User: The target is a PhoU domain-containing protein from Frankiaceae.

Target sequence: MDDLDAAIAAADADYRRTASAHSQTTDRLVSLLATRIARDVRRVGAFRDATEIGVDSDHQLDVVCTLTAVLADRDGDPAVEQLAAQIRADLLRIGDTGHFHADNRLLQLPRTTSTIRRRQAHAVRPVHAPDCRRD

Starting minibinder: DEFERDLYERLSRVPARFTPGGLLLEVPRPDPSVPVDEETVRAIVASHPDVPARFEVVLVHISRRSVHVFLRRR

The two are predicted to dock like this:
Amino acid sequence: MDDLDAAIAAADADYRRTASAHSQTTDRLVSLLATRIARDVRRVGAFRDATEIGVDSDHQLDVVCTLTAVLADRDGDPAVEQLAAQIRADLLRIGDTGHFHADNRLLQLPRTTSTIRRRQAHAVRPVHAPDCRRD
Amino acid sequence: DEFERDLYERLSRVPARFTPGGLLLEVPRPDPSVPVDEETVRAIVASHPDVPARFEVVLVHISRRSVHVFLRRR
Repeated sequence: MDDLDAAIAAADADYRRTASAHSQTTDRLVSLLATRIARDVRRVGAFRDATEIGVDSDHQLDVVCTLTAVLADRDGDPAVEQLAAQIRADLLRIGDTGHFHADNRLLQLPRTTSTIRRRQAHAVRPVHAPDCRRD
Repeated sequence: DEFERDLYERLSRVPARFTPGGLLLEVPRPDPSVPVDEETVRAIVASHPDVPARFEVVLVHISRRSVHVFLRRR
């Protein structure tokens, strides 16, 4: 009895550890694929400010948007159809992780690399430095 | 009709599928020749017993094949 309780507790702990590790790996993969997708989307000039995309039931690109506006959709813009073909493999891989749901078909696009670099540079900036010329 | 019923049913599942980044519903239009307007979509969302208290509609986009509704937490 006590041995079975201990075995269950150990298996439960191992299950939780493994589930956590899998979730972290999945998040990492989706983040990297979303970063590559964001690069490809934002290379289209009209979509430079895109922050999200939406997919259809086949996980193909359907809509490109910001927080305030739809920039384009597949029905009305040949650039979306061409872009959909370009990023199709990355979207399919994201779909294989279970990221998309029938009731939520959103992919957030990560912020730009220049935003990340600016934050890192600010973080190491000397206190009270007279370096406006470098700003 | 079929579209409005489908939208309503999907709205009932919004709390279970919401993420910090938001939620994008894609509701198919079974017959594109039947008009759907944004005012009707927003009215259905506003009339839902649970959704409008916790979520706001950011965008409604109507295309030939579907309607997209982008929701964020209030």

All structures and effects on binding here come from computational prediction, not measurement. What does Glu26Asp + Val58Ile do to the binder?

Expert: It is predicted to impair binding, and no reliable pose emerges. Glu26, in the first strand, forms a salt bridge with target Arg105 that the shorter aspartate may struggle to reach. Val58 only grazes target Leu67. The starting design remains the reference.

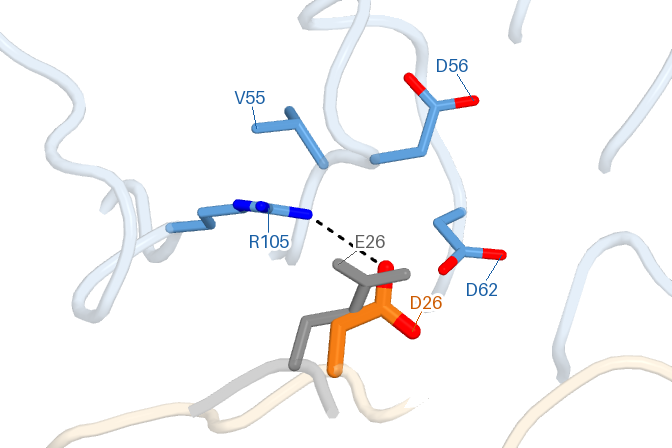
Glu26Asp near target Asp62 and Arg105, with the old side chain gray, the new orange and target residues blue. Here and below, any dashes link polar atoms that lie close in one sampled model; the text counts only contacts that most of the models share.

User: And Arg17Asp + Gly21Pro?

Expert: This step is computed to be strongly unfavorable, leaving the pose uncertain. Loop residue Arg17 hydrogen-bonds to target His101 and lies against Asp103, which could repel an aspartate. Gly21 makes little contact.

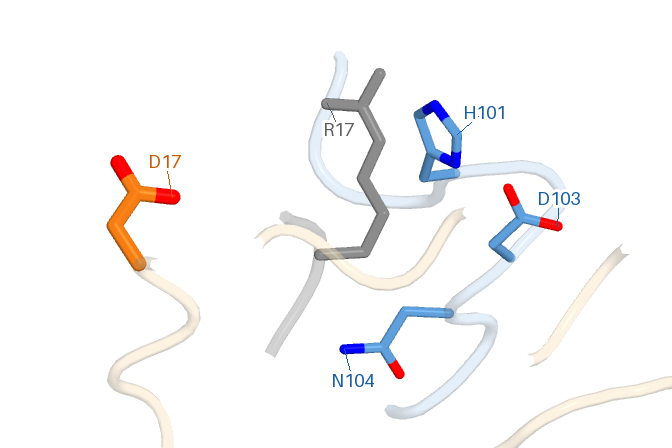
Arg17Asp overlaid on the earlier pose, with target His101 and Asp103.

User: What about Gly21Val + Leu23Ser?

Expert: The pair is predicted to impair binding greatly, with no dependable placement. Leu23 rests against target Asn104, and serine offers much less surface. Valine may also restrict the loop.

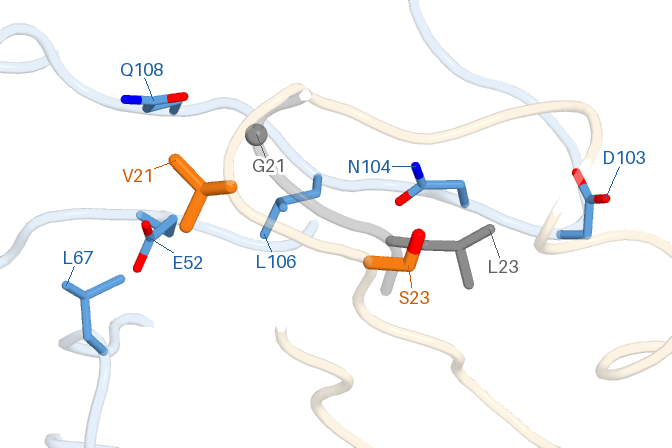
Gly21Val + Leu23Ser with target Asn104, Leu106 and Gln108.

User: His61Ser + Ser63Thr?

Expert: Strongly unfavorable, as computed, and the pose is unresolved. In the second strand, His61 contacts target Val70 and hydrogen-bonds to Asp73, while Ser63 bonds to Asp75. Threonine keeps a hydroxyl, but serine probably lacks histidine's reach.

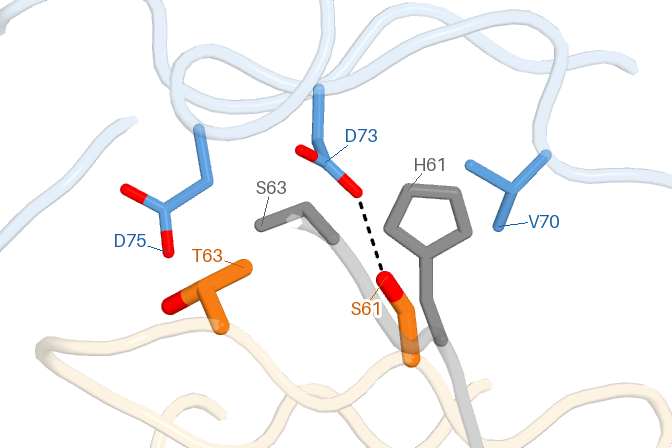
His61Ser + Ser63Thr with target Val70, Asp73 and Asp75.

User: How does Gly21Glu + His68Asn fare?

Expert: It is predicted to impair binding severely, without a trustworthy pose. His68, in the third strand, hydrogen-bonds to target Asp62 and touches Val63. Asparagine may not manage both, though the added loop charge could also matter.

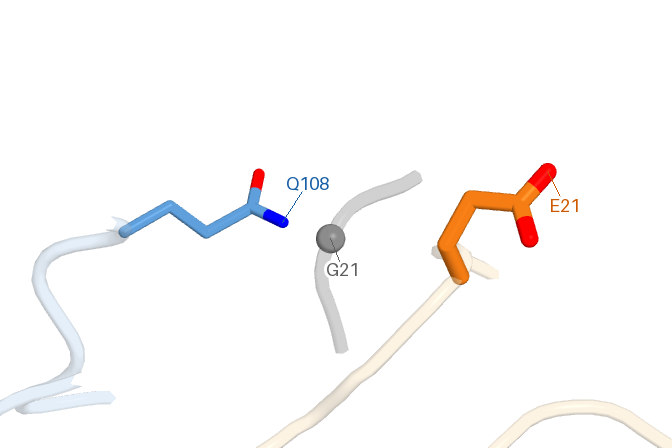
Gly21Glu overlaid on the earlier pose, with target Gln108.

User: And Gly22Arg + Leu23Tyr?

Expert: These first-strand mutations are predicted to improve binding. Gly22 offered only a backbone bond to target Asn104. Arginine instead forms a salt bridge with target Glu52 and bonds to the backbone of Thr66 and Leu67. Tyr23 keeps leucine's contact with target Asn104 and adds hydrogen bonds to the backbone there and at Ala102. Either could contribute, and both enter the reference.

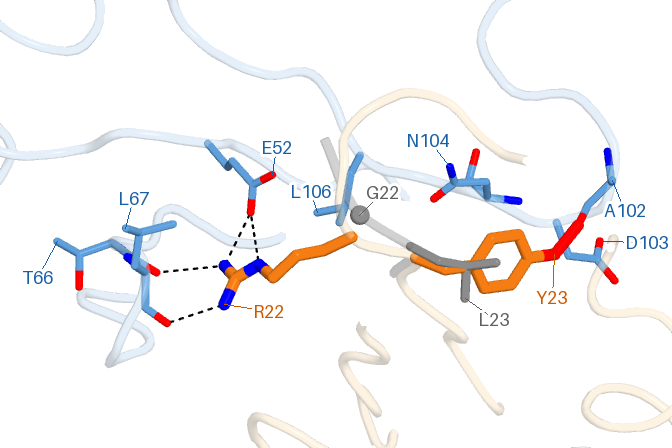
Gly22Arg + Leu23Tyr with target Glu52, Leu67, Ala102 and Asn104.

User: What does Leu24Ala + Phe70Tyr do?

Expert: It is computed to be highly unfavorable, and the binder cannot be placed reliably. Leu24 lies against target Arg105 and Leu106, and Phe70 against Cys65, Val70 and Leu106. Alanine removes nonpolar bulk, while tyrosine may push a hydroxyl into greasy surroundings.

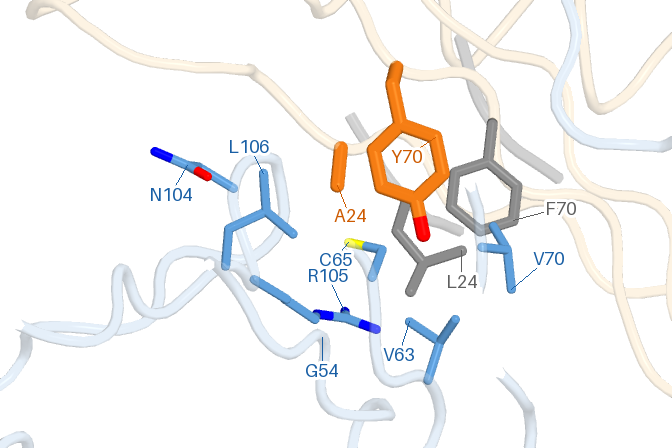
Leu24Ala + Phe70Tyr with target Cys65, Val70, Arg105 and Leu106.

User: Phe18Tyr + Gly21Pro + Glu26Tyr?

Expert: Together they are predicted to improve binding greatly. Phe18 only brushed target Asn104, whereas tyrosine hydrogen-bonds to it. Tyr26 gives up the salt bridge to target Arg105 but rests against Asp56, Ser57 and Arg105, and removes a negative charge near Asp62, plausibly easing repulsion. Pro21 makes no lasting contact. The credit cannot be divided, and all three join the reference.

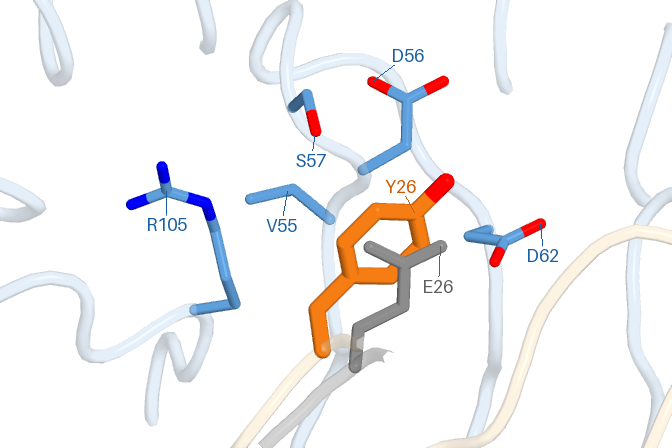
Glu26Tyr with target Asp56, Ser57, Asp62 and Arg105.

User: How about Arg22His + Leu59Ser?

Expert: The step is computed to be very unfavorable, and the pose shifts. His22 still touches target Leu67 but loses the Glu52 salt bridge, probably being too short and mostly uncharged. Ser59 trades leucine's contact with target Ala69 for a bond to the Thr68 backbone.

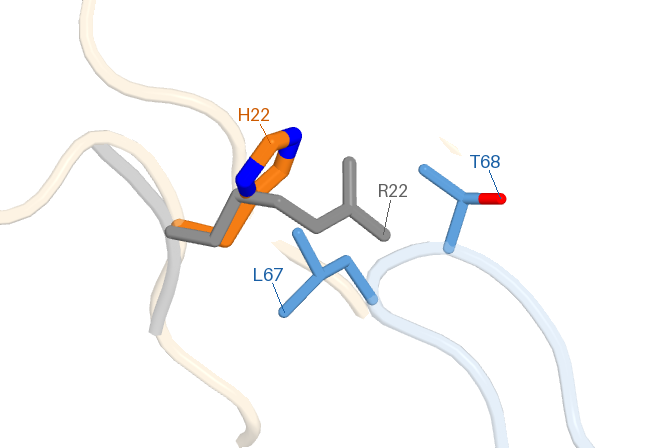
Arg22His with target Leu67 and Thr68, the old binder overlaid on the new pose.

User: And His61Met + Arg65Ser + Ser66Asn?

Expert: These are predicted to impair binding sharply, leaving no credible pose. The original residues all engage target aspartates: His61 with Asp73, Arg65 with Asp75 and Ser66 with Asp62. Methionine cannot donate histidine's hydrogen bond, and Ser65 removes a positive charge that likely suits this acidic patch.

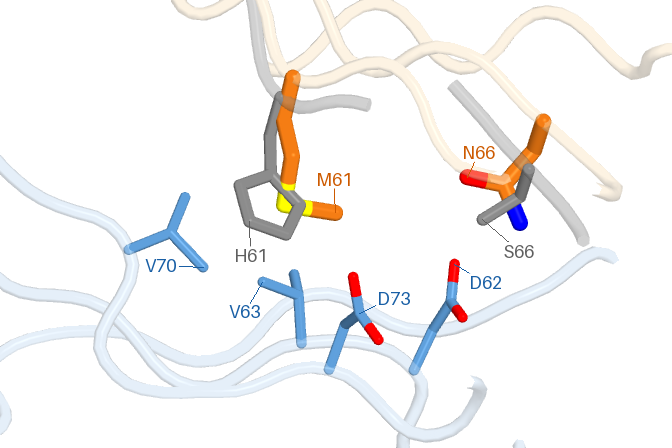
His61Met + Ser66Asn with target Asp62, Val70 and Asp73.

User: What about Arg22Tyr + Leu59Ile?

Expert: This is computed to be markedly unfavorable. The binder shifts, and Tyr22 touches target Leu67 without pairing with Glu52. Ile59 keeps the contact with target Ala69 and adds Thr68, so the lost charge is the likelier cause.

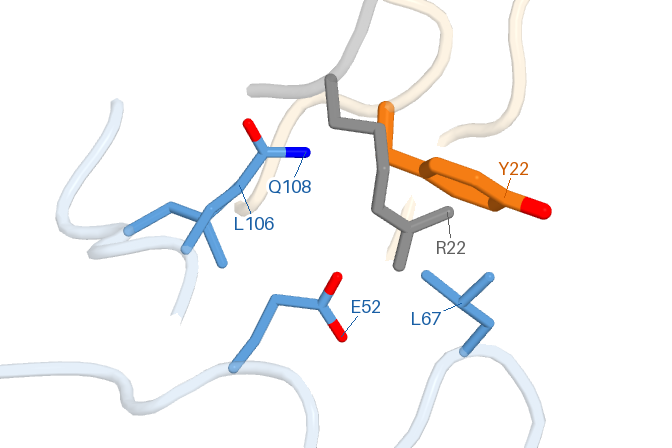
Arg22Tyr with target Glu52 and Leu67.

User: Arg22Asp + Phe70Leu?

Expert: The pair is predicted to impair binding heavily, with the pose in doubt. Aspartate would face target Glu52 with a like charge, and leucine may cover Cys65 and Val70 less well than the aromatic ring.

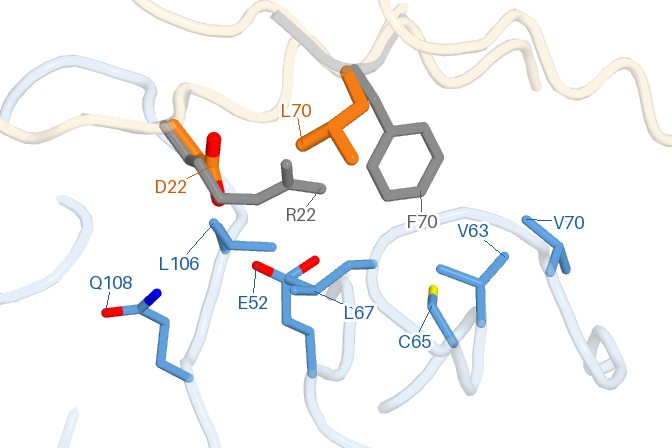
Arg22Asp + Phe70Leu overlaid on the earlier pose, with target Glu52, Cys65 and Val70.

User: How does Tyr18Phe + Leu24Lys compare?

Expert: It is computed to be strongly unfavorable. Phe18 still touches target Asn104 but has no hydroxyl to bond with it. Lys24 keeps leucine's backbone bonds, yet brings a positive charge beside target Arg105 and nonpolar Leu106, which may be costly.

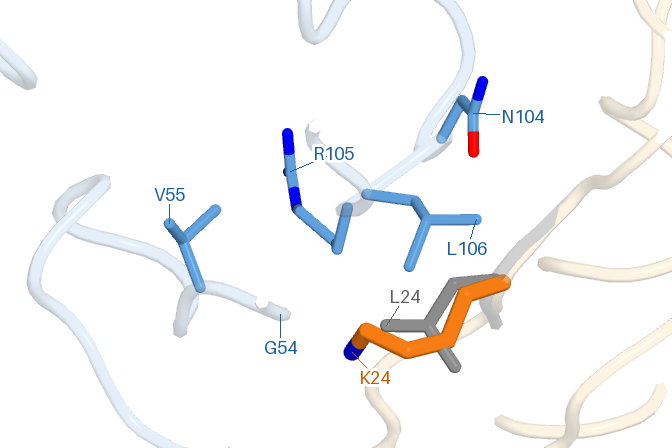
Leu24Lys with target Gly54, Arg105 and Leu106.

User: And Tyr18His + Ser63Tyr?

Expert: This step is predicted to impair binding greatly, and no convincing pose remains. Histidine may fall short of target Asn104, while tyrosine could crowd the spot where little Ser63 bonds to target Asp75.

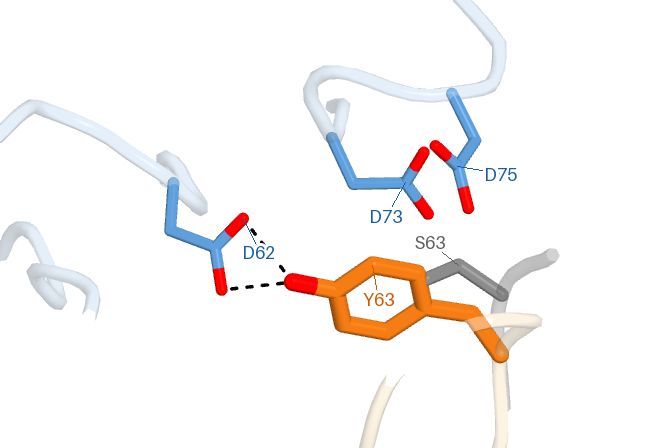
Ser63Tyr with target Asp62, Asp73 and Asp75.

User: What does Tyr18Arg + Leu24Ile do?

Expert: It is computed to be highly unfavorable, with a displaced pose. Arg18 finds no stable partner in place of target Asn104. Ile24 retains contact with target Leu106 but loses the backbone bonds to Asn104 and Arg105, perhaps because it branches so near the backbone.

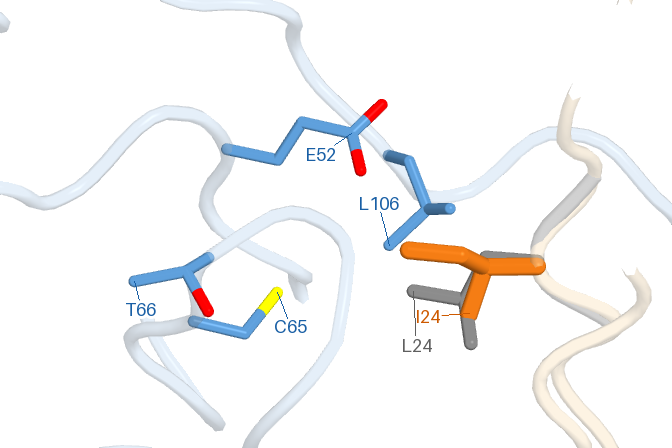
Leu24Ile with target Cys65 and Leu106, the old binder overlaid on the new pose.

User: Arg13Lys + Leu24Phe?

Expert: These are predicted to impair binding substantially. On the helix, Lys13 loses arginine's salt bridge to target Asp103, though binder Arg10 gains one. Phe24 keeps the backbone bonds and also reaches target Gly54 and Val63, but its bulk may disturb other binder residues: Tyr18 loses its hydrogen bond to target Asn104, and Tyr26 leaves Ser57 and Arg105.

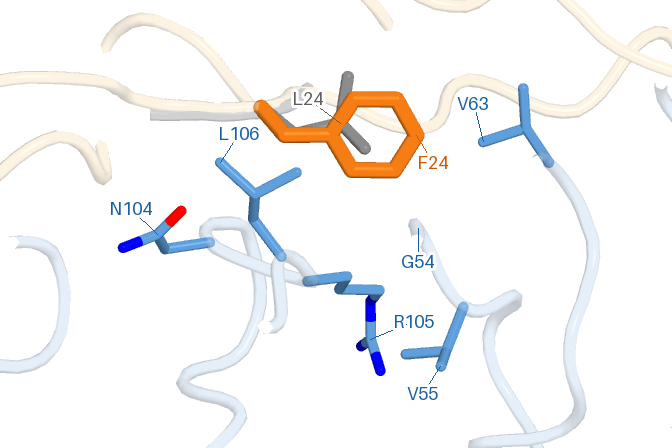
Leu24Phe with target Gly54, Val63, Arg105 and Leu106.

User: And Val14Ile + Leu59Met?

Expert: This step is computed to be favorable and becomes the reference. Leu59 touched target Ala69, while the longer, flexible methionine spreads across Thr68, Ala69 and Val70. Binder Tyr23 also gains a bond to the target's Asp103 backbone. Loop position 14 has no lasting contact before or after, so methionine is the likelier contributor, though it is not tested alone.

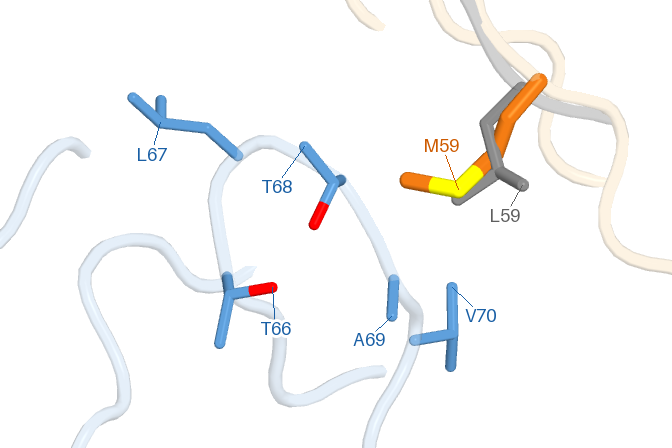
Leu59Met with target Thr68, Ala69 and Val70.

User: Which design is best overall, and what does this target want?

Expert: The best is this latest reference, predicted to bind far better than the start, with a confidently modelled interface. It carries Val14Ile + Phe18Tyr + Gly21Pro + Gly22Arg + Leu23Tyr + Glu26Tyr + Leu59Met.

Final sequence: DEFERDLYERLSRIPARYTPPRYLLYVPRPDPSVPVDEETVRAIVASHPDVPARFEVVMVHISRRSVHVFLRRR

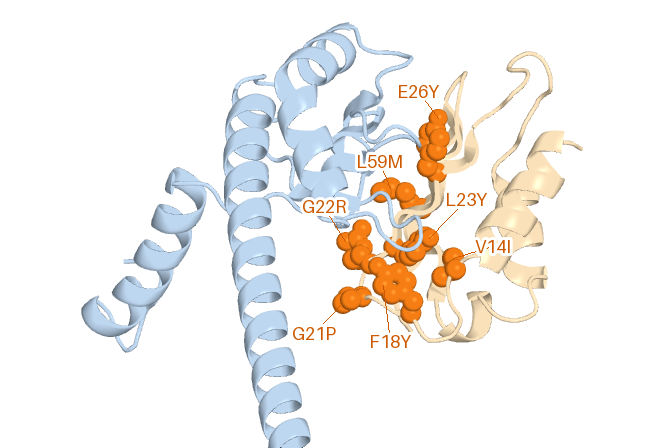
The final complex, with the target pale blue, the binder pale orange and side chains that differ from the start as orange spheres.

The predictions favor a first strand that bonds backbone to backbone with the target's 101–105 loop, with leucine at binder position 24 against target Leu106. Around it, they favor tyrosines at 18 and 23 to hydrogen-bond with that loop, a long positive side chain at 22 for target Glu52, and a neutral aromatic at 26 beside target Asp56 and Arg105.

Elsewhere, they favor nonpolar Met59 and Phe70 over the target's stretch from Cys65 to Val70, and polar partners for its aspartates: His61 for Asp73, Ser63 and Arg65 for Asp75, and Ser66 and His68 for Asp62.

They argue against acids near the target's acidic residues, giving up Arg22 or Tyr18, replacing Leu24 with smaller, bulkier, charged or beta-branched residues, and disturbing the aspartates' partners. Because every step combines mutations, these preferences for single positions remain inferences.